# An antibody Fv against the cell wall hydrolase CwlJ

The surface this antibody covers on CwlJ, a bacterial cell wall hydrolase, is mostly loop, with some helix at its edges, and mixes charged side chains with small hydrophobic patches. All structures and binding outcomes here are computed, and none comes from an assay.

Target sequence: MYRGEKMSRIAYNQREVDLLARLIRAEAVGEGDEGMLLVGNVVVNRVAAQCDVFRDVTSITEAIYQKNAFAGVESPLFQGPANTKEKELAQKTIEYYRRSPATYALWFKNPGTNVVCPEKFYGYLAGRFKSHCFYDPGEELRCDF

Starting Fv: VH: QVQLVQSGAEVKKPGSSVKVSCKASGGDIRYYKISWVRQAPGQGLEWMGWIRPNVGKTNYAQKFQGRVIITADESSNTAYMELNSLKSEDTAVYYCAKLSPSIIVIGDEVIEVQGGIWGQGTMVTVSS VL: DIVLTQTPLSLPVSLGDQASISCRSSQSLLDIFGDNYLHWYLQKPGQSPKLLIYKASNRASGVPDRFSGSGSGTDFTLKISRVEAEDLGVYFCSQDPGLKATTFGAGTKLELK

Numbering runs sequentially along each chain, without an antibody scheme. Each mutant is built on the incumbent, the best design so far, and compared with it.

## 1. Heavy-chain Arg52 to Lys and Ile103 to Gln, light-chain Asp96 to Lys

Predicted binding deteriorates sharply from the starting design. Arg52 had hydrogen-bonded to the backbone of target Val47 and Val57, Ile103 lay against target Glu62 and Tyr65, and the Asp96 backbone bonded to target Arg55. The mutant has no reliable placement, so the cause is unclear, though lysine lacks arginine's broad array of donors.

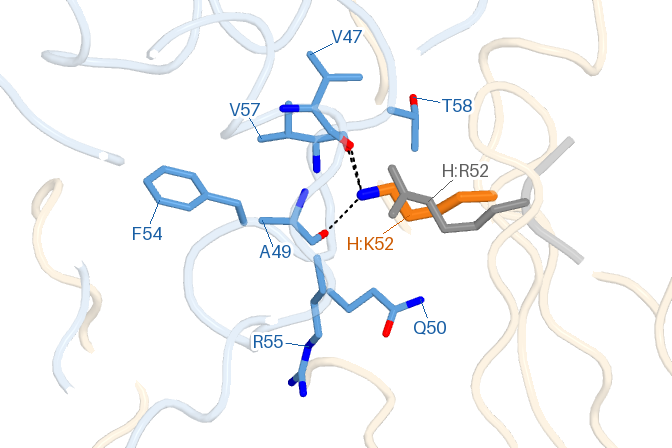
Heavy-chain Arg52 to Lys, old side chain gray and new orange, with target Val47, Arg55 and Val57 in blue. The close-ups each come from a single predicted structure, whose polar contacts are dashed; the text goes by what most predictions agree on, which may be fewer bonds.

## 2. Heavy-chain Asn54 to His and Lys57 to Ser

This mutant is predicted to bind better and becomes the incumbent. His54 keeps the main-chain hydrogen bond to target Ala11, swaps a bond to the target Thr58 backbone for one to Val47, and rests against both. Ser57 bonds to target Gln50, which lysine only grazed. Light-chain Tyr37 gains a bond to target Asp56, while heavy-chain Arg52 loses its bonds to target Val47 and Val57. A ring that both packs and bonds may suit position 54, but either mutation could be responsible.

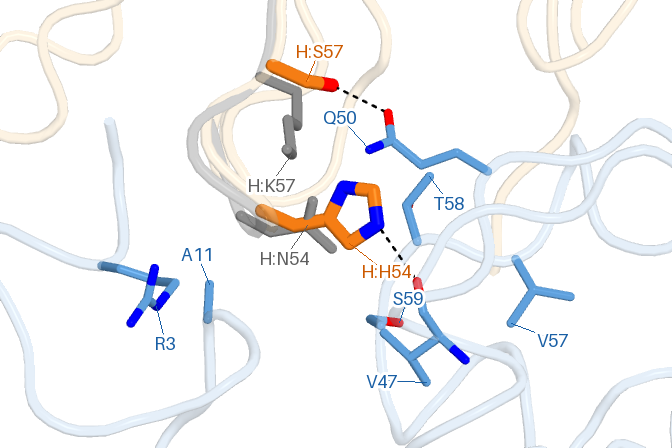
Heavy-chain Asn54 to His and Lys57 to Ser, with target Ala11, Val47, Gln50 and Thr58.

## 3. Heavy-chain Tyr31 to Lys and His54 to Asn

Modeled binding suffers badly. Lys31 replaces the tyrosine's hydrogen bond to target Glu16 with a salt bridge but leaves target Ala11. Asn54 resumes its original contacts, as does heavy-chain Arg52. An exposed salt bridge may be poor payment for giving up two rings.

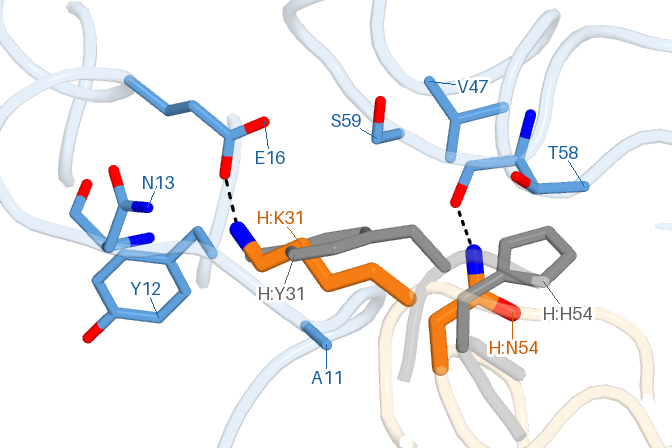
Heavy-chain Tyr31 to Lys and His54 to Asn, with target Ala11, Glu16, Val47 and Thr58.

## 4. Heavy-chain Val110 to Tyr, light-chain Tyr37 to Gln

In the model, the complex is strongly destabilized. Val110 had touched target Tyr65, while Tyr37 lay along target Arg55 and bonded to Asp56. The new complex is too uncertain to read, but glutamine offers arginine no aromatic face, and Tyr110 may be too large.

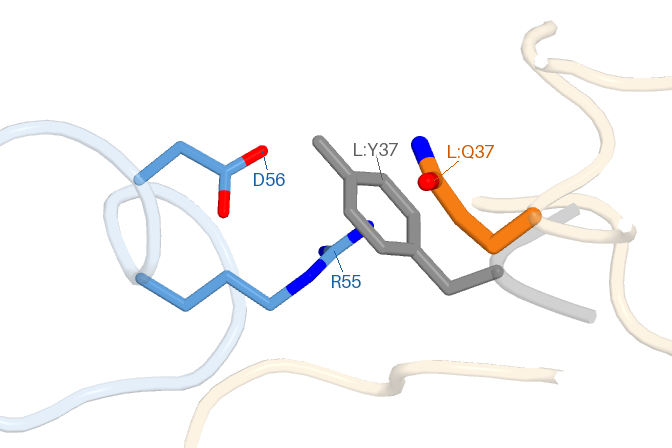
Light-chain Tyr37 to Gln, with target Arg55 and Asp56.

## 5. Heavy-chain Val105 to Ile, light-chain Pro97 to Tyr

This mutant probably binds far less strongly. Val105 only brushed target Arg15 and Thr61, and Pro97 target Asp52 and Arg55. With those faint contacts and no dependable new pose, the loss goes unexplained.

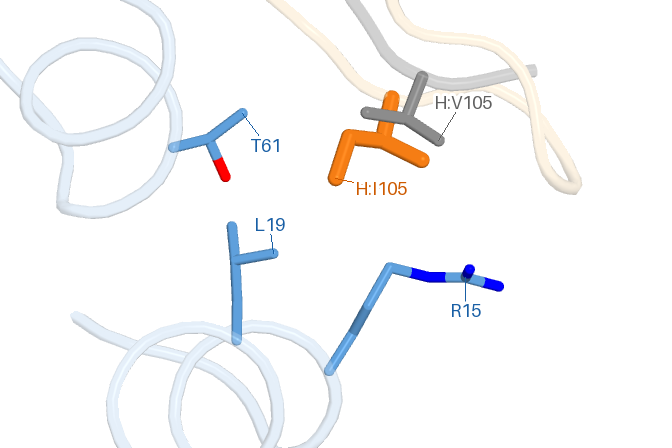
Heavy-chain Val105 to Ile, with target Arg15, Leu19 and Thr61.

## 6. Heavy-chain Tyr32 to Arg and Ile103 to Ser

The computed verdict is a large loss. Tyr32 had no persistent target contact, whereas Ile103 covered target Glu62 and Tyr65. The mutant's position is unresolved; serine may offer too little hydrophobic surface, or arginine may disturb its own loop.

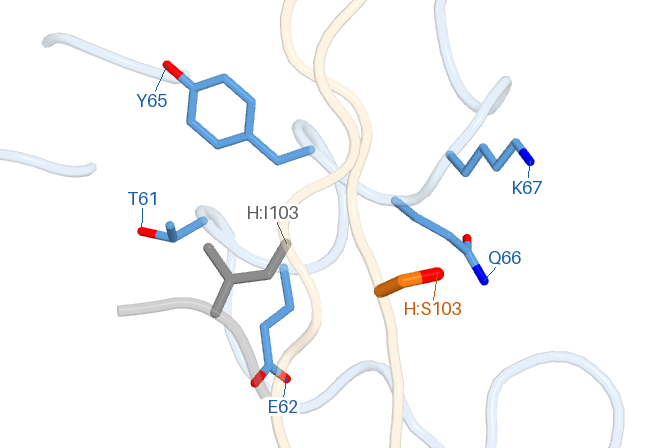
Heavy-chain Ile103 to Ser, laid onto the earlier pose, with target Glu62 and Tyr65.

## 7. Heavy-chain Tyr31 to His, light-chain Tyr37 to Leu

Predicted binding falls far below the incumbent's, and no trustworthy pose emerges. Both tyrosines had combined packing with a hydrogen bond to an acid, Tyr31 to target Glu16 and Tyr37 to target Asp56. Histidine has a shorter reach, and leucine's side chain cannot make such a bond.

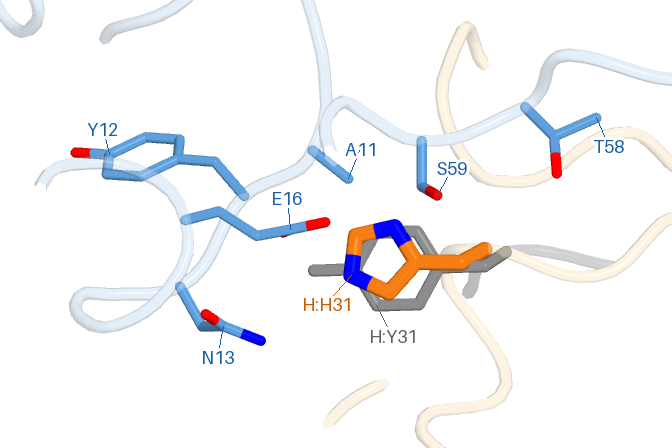
Heavy-chain Tyr31 to His, with target Ala11, Glu16 and Ser59.

## 8. Heavy-chain Gly56 to Val and Ser57 to Gln

This pair is expected to bind much worse. Gly56 had no lasting target contact, and Ser57 bonded to target Gln50. The mutant cannot be placed with confidence, though a β-branched valine could strain a turn that glycine allows.

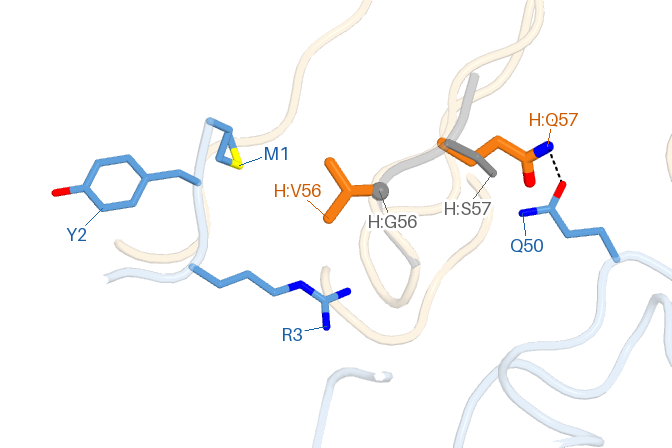
Heavy-chain Gly56 to Val and Ser57 to Gln, with target Met1, Arg3 and Gln50.

## 9. Heavy-chain Val55 to Trp, light-chain Ile32 to Tyr and Leu99 to Met

Computed binding suffers heavily. Val55 had rested on target Ala48, Ile32 on target Val53 and Tyr122, and Leu99 on target Gln50 and Cys51. The new arrangement is uncertain, but these aliphatic contacts may leave little room for aromatics.

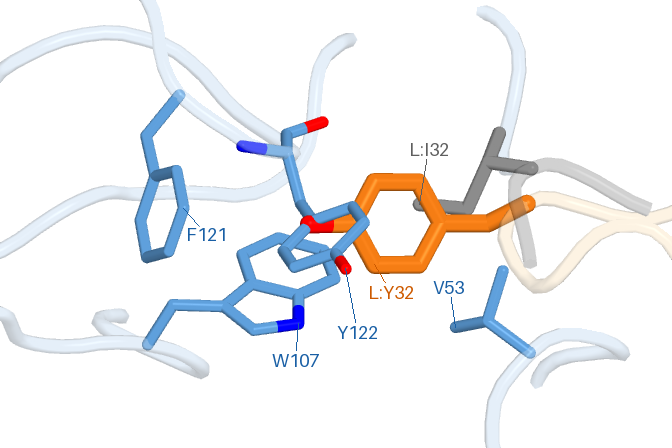
Light-chain Ile32 to Tyr, laid onto the earlier pose, with target Val53, Trp107 and Tyr122.

## 10. Heavy-chain His54 to Phe, Gly56 to Lys and Pro101 to Gly

The modeled complex is about as stable as before, and the incumbent stays. Phe54 gives up histidine's hydrogen bonds and lies against target Lys6, Ile10 and Ala11. Lys56 finds no steady partner, and Gly101 loosens proline's contact with target Asp56. New contacts elsewhere, including a bond from heavy-chain Ser102 to target Glu62, may offset the losses.

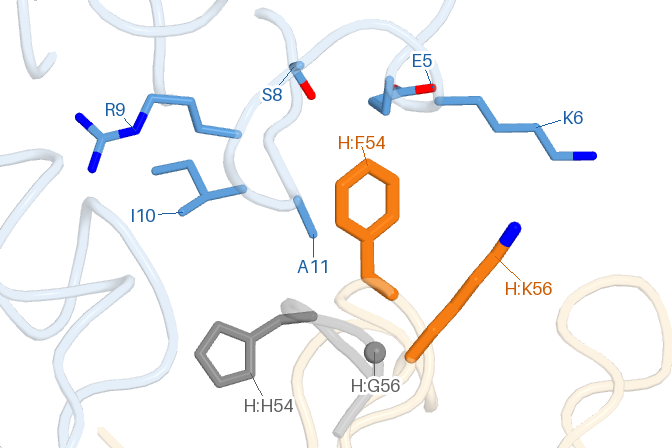
Heavy-chain His54 to Phe and Gly56 to Lys, the old binder laid onto the new pose, with target Lys6, Ile10 and Ala11.

## 11. Heavy-chain Tyr31 to Thr and Pro101 to His

The mutant probably binds much more weakly, and its pose is unreliable. Threonine is likely too short to span target Ala11, Glu16 and Ser59 as Tyr31 did. Histidine may also crowd target Asp56, where Pro101 sat.

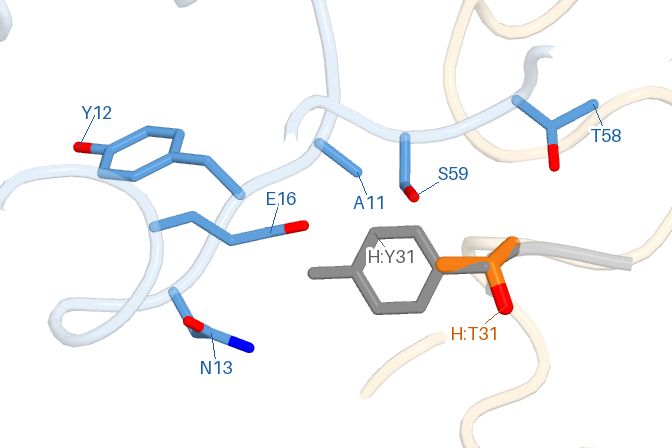
Heavy-chain Tyr31 to Thr, with target Ala11, Glu16 and Ser59.

## 12. Heavy-chain Gly56 to Trp and Ile103 to Lys

The prediction is a steep loss. Trp56 newly reaches target Met1, Lys6 and Ile10. Lys103 keeps the main-chain bond to target Glu62 and adds one to the Tyr65 backbone, but loses isoleucine's packing against both. Light-chain Ile32 also leaves target Tyr122. Lost hydrophobic contact may outweigh the additions.

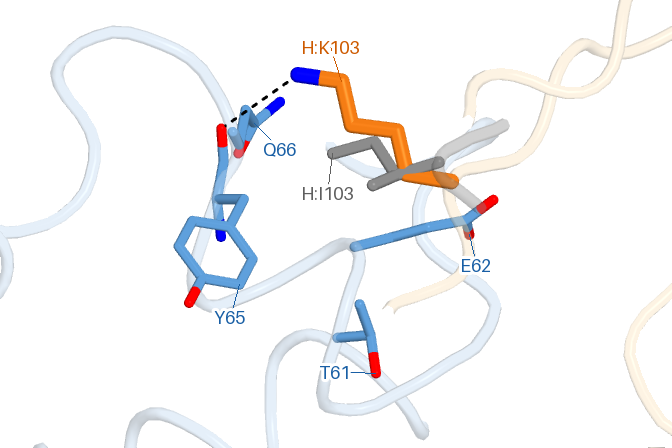
Heavy-chain Ile103 to Lys, with target Glu62 and Tyr65.

## 13. Heavy-chain Ser100 to Asn, light-chain Gly98 to Ile

Modeled binding deteriorates greatly. Asn100 loses serine's hydrogen bond to target Asp56. Ile98 retains glycine's main-chain bond to target Asp52 and adds contact with Gln50, Cys51 and Arg55. The missing serine bond is a plausible cause, though isoleucine could also strain its loop.

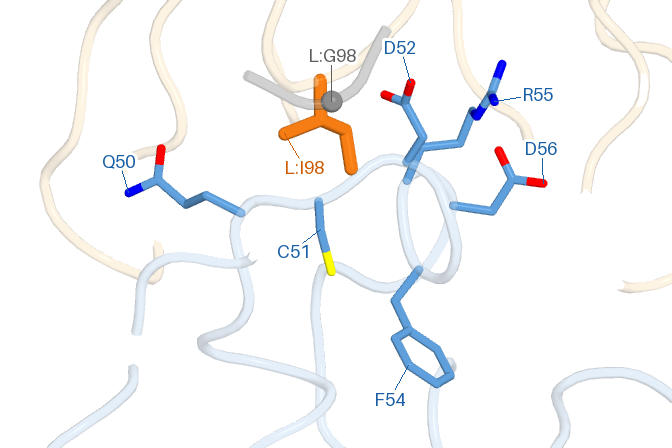
Light-chain Gly98 to Ile, with target Gln50, Cys51, Asp52 and Arg55.

## 14. Heavy-chain Arg30 to Glu and Ser100 to Asn, light-chain Tyr37 to Leu

This combination is predicted to bind far worse. Glu30 turns a like-charge encounter with target Lys6 into a salt bridge but drops a bond to the target Tyr12 backbone. Leu37 still touches target Arg55, yet neither it nor Asn100 bonds to target Asp56. Losing both partners of that carboxylate may cost more than the charge pairing returns.

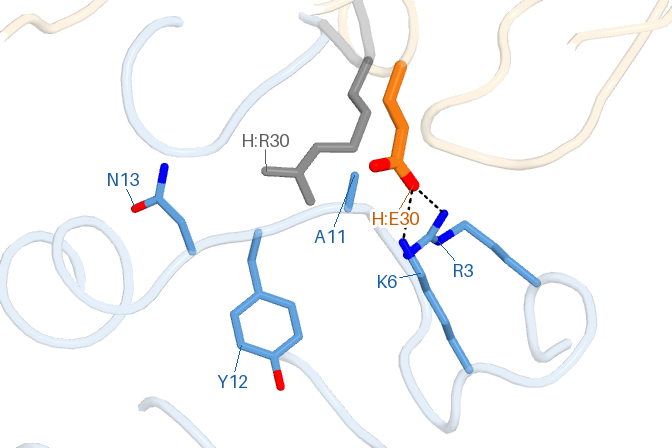
Heavy-chain Arg30 to Glu, with target Lys6, Ala11 and Tyr12.

## 15. Light-chain Phe33 to Tyr and Pro97 to Asp

Predicted binding improves, and this mutant takes over as incumbent. Tyr33 keeps the ring against target Val53 and Tyr122 and adds a hydrogen bond to Trp107. Asp97 forms a salt bridge with target Arg142, where proline made only glancing contacts elsewhere. Some bonds disappear, including heavy-chain Ser57 to target Gln50 and light-chain Tyr37 to target Asp56. Both mutations add a polar partner at little cost in packing, so either could explain the gain.

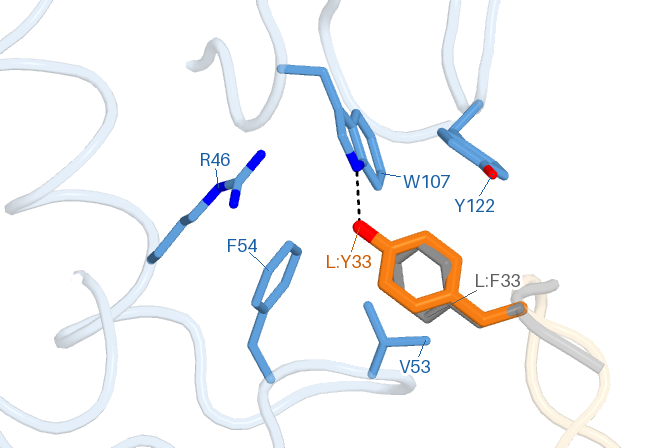
Light-chain Phe33 to Tyr, with target Val53, Trp107 and Tyr122.

## 16. Heavy-chain Tyr32 to Phe, Ser57 to Lys and Gly116 to Ala

The modeled complex is stabilized, and all three mutations are kept. Ser57 no longer had a partner, and the restored lysine reaches the backbone of target Asp144. Positions 32 and 116 have no steady target contact before or after, though they could shape the loops. Heavy-chain Ile103 loses its main-chain bond to target Glu62. Lys57 offers the visible explanation, but its effect is not isolated.

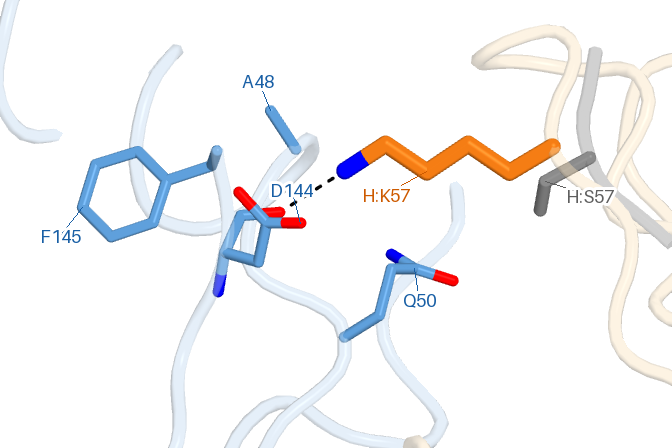
Heavy-chain Ser57 to Lys, with target Gln50, Asp144 and Phe145.

## The resulting design

Mutant 16 is the best overall, with a confidently modeled interface and far better predicted binding than the start. It carries heavy-chain Phe32, His54 and Ala116, and light-chain Tyr33 and Asp97.

Final Fv: VH: QVQLVQSGAEVKKPGSSVKVSCKASGGDIRYFKISWVRQAPGQGLEWMGWIRPHVGKTNYAQKFQGRVIITADESSNTAYMELNSLKSEDTAVYYCAKLSPSIIVIGDEVIEVQGAIWGQGTMVTVSS VL: DIVLTQTPLSLPVSLGDQASISCRSSQSLLDIYGDNYLHWYLQKPGQSPKLLIYKASNRASGVPDRFSGSGSGTDFTLKISRVEAEDLGVYFCSQDDGLKATTFGAGTKLELK

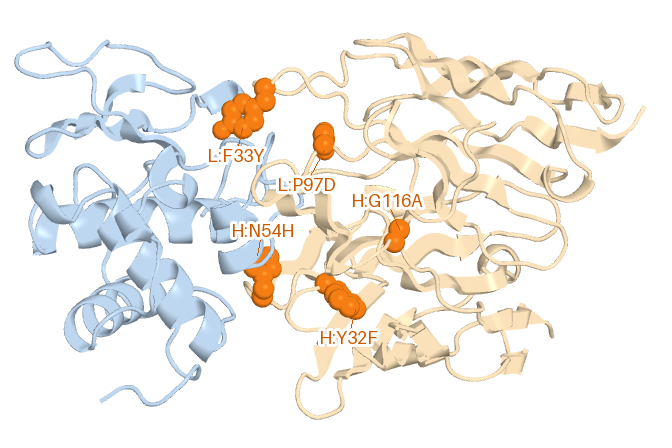
The whole final complex, target pale blue and binder pale orange, with side chains that differ from the start as orange spheres.

## What this target wants

Every mutant combines changes, so preferences at single positions are inferred. The predictions favor rings that both pack and hydrogen-bond: heavy-chain Tyr31 at target Ala11 and Glu16, heavy-chain His54 at target Val47, Gln50 and Thr58, and light-chain Tyr33 at target Val53, Trp107 and Tyr122. Phe54 is tolerated in one combination.

Around the central target loop, they favor light-chain Tyr37 against target Arg55, a small donor, heavy-chain Ser100, for target Asp56, and heavy-chain Arg52 bonding to target Gln50 and the Arg55 backbone. Heavy-chain Lys57 suits the final context. Light-chain Asp97 arrives with a gain, although its salt bridge is not among the final contacts.

Aliphatic side chains cover the rest: heavy-chain Val55 at target Ala48, light-chain Ile32 at target Tyr122 and Leu141, and light-chain Leu99 at target Gln50 and Cys51. Target Tyr65 draws hydrophobic contact from the third heavy-chain loop, finally through Ile104 and Ile106.

The predictions argue against replacing heavy-chain Tyr31 or light-chain Tyr37, making heavy-chain Ile103 polar, changing heavy-chain Ser100 to Asn, or forcing aromatics into the aliphatic sites. Added bulk or a new salt bridge does not rescue mutants that give up existing packing and hydrogen bonds.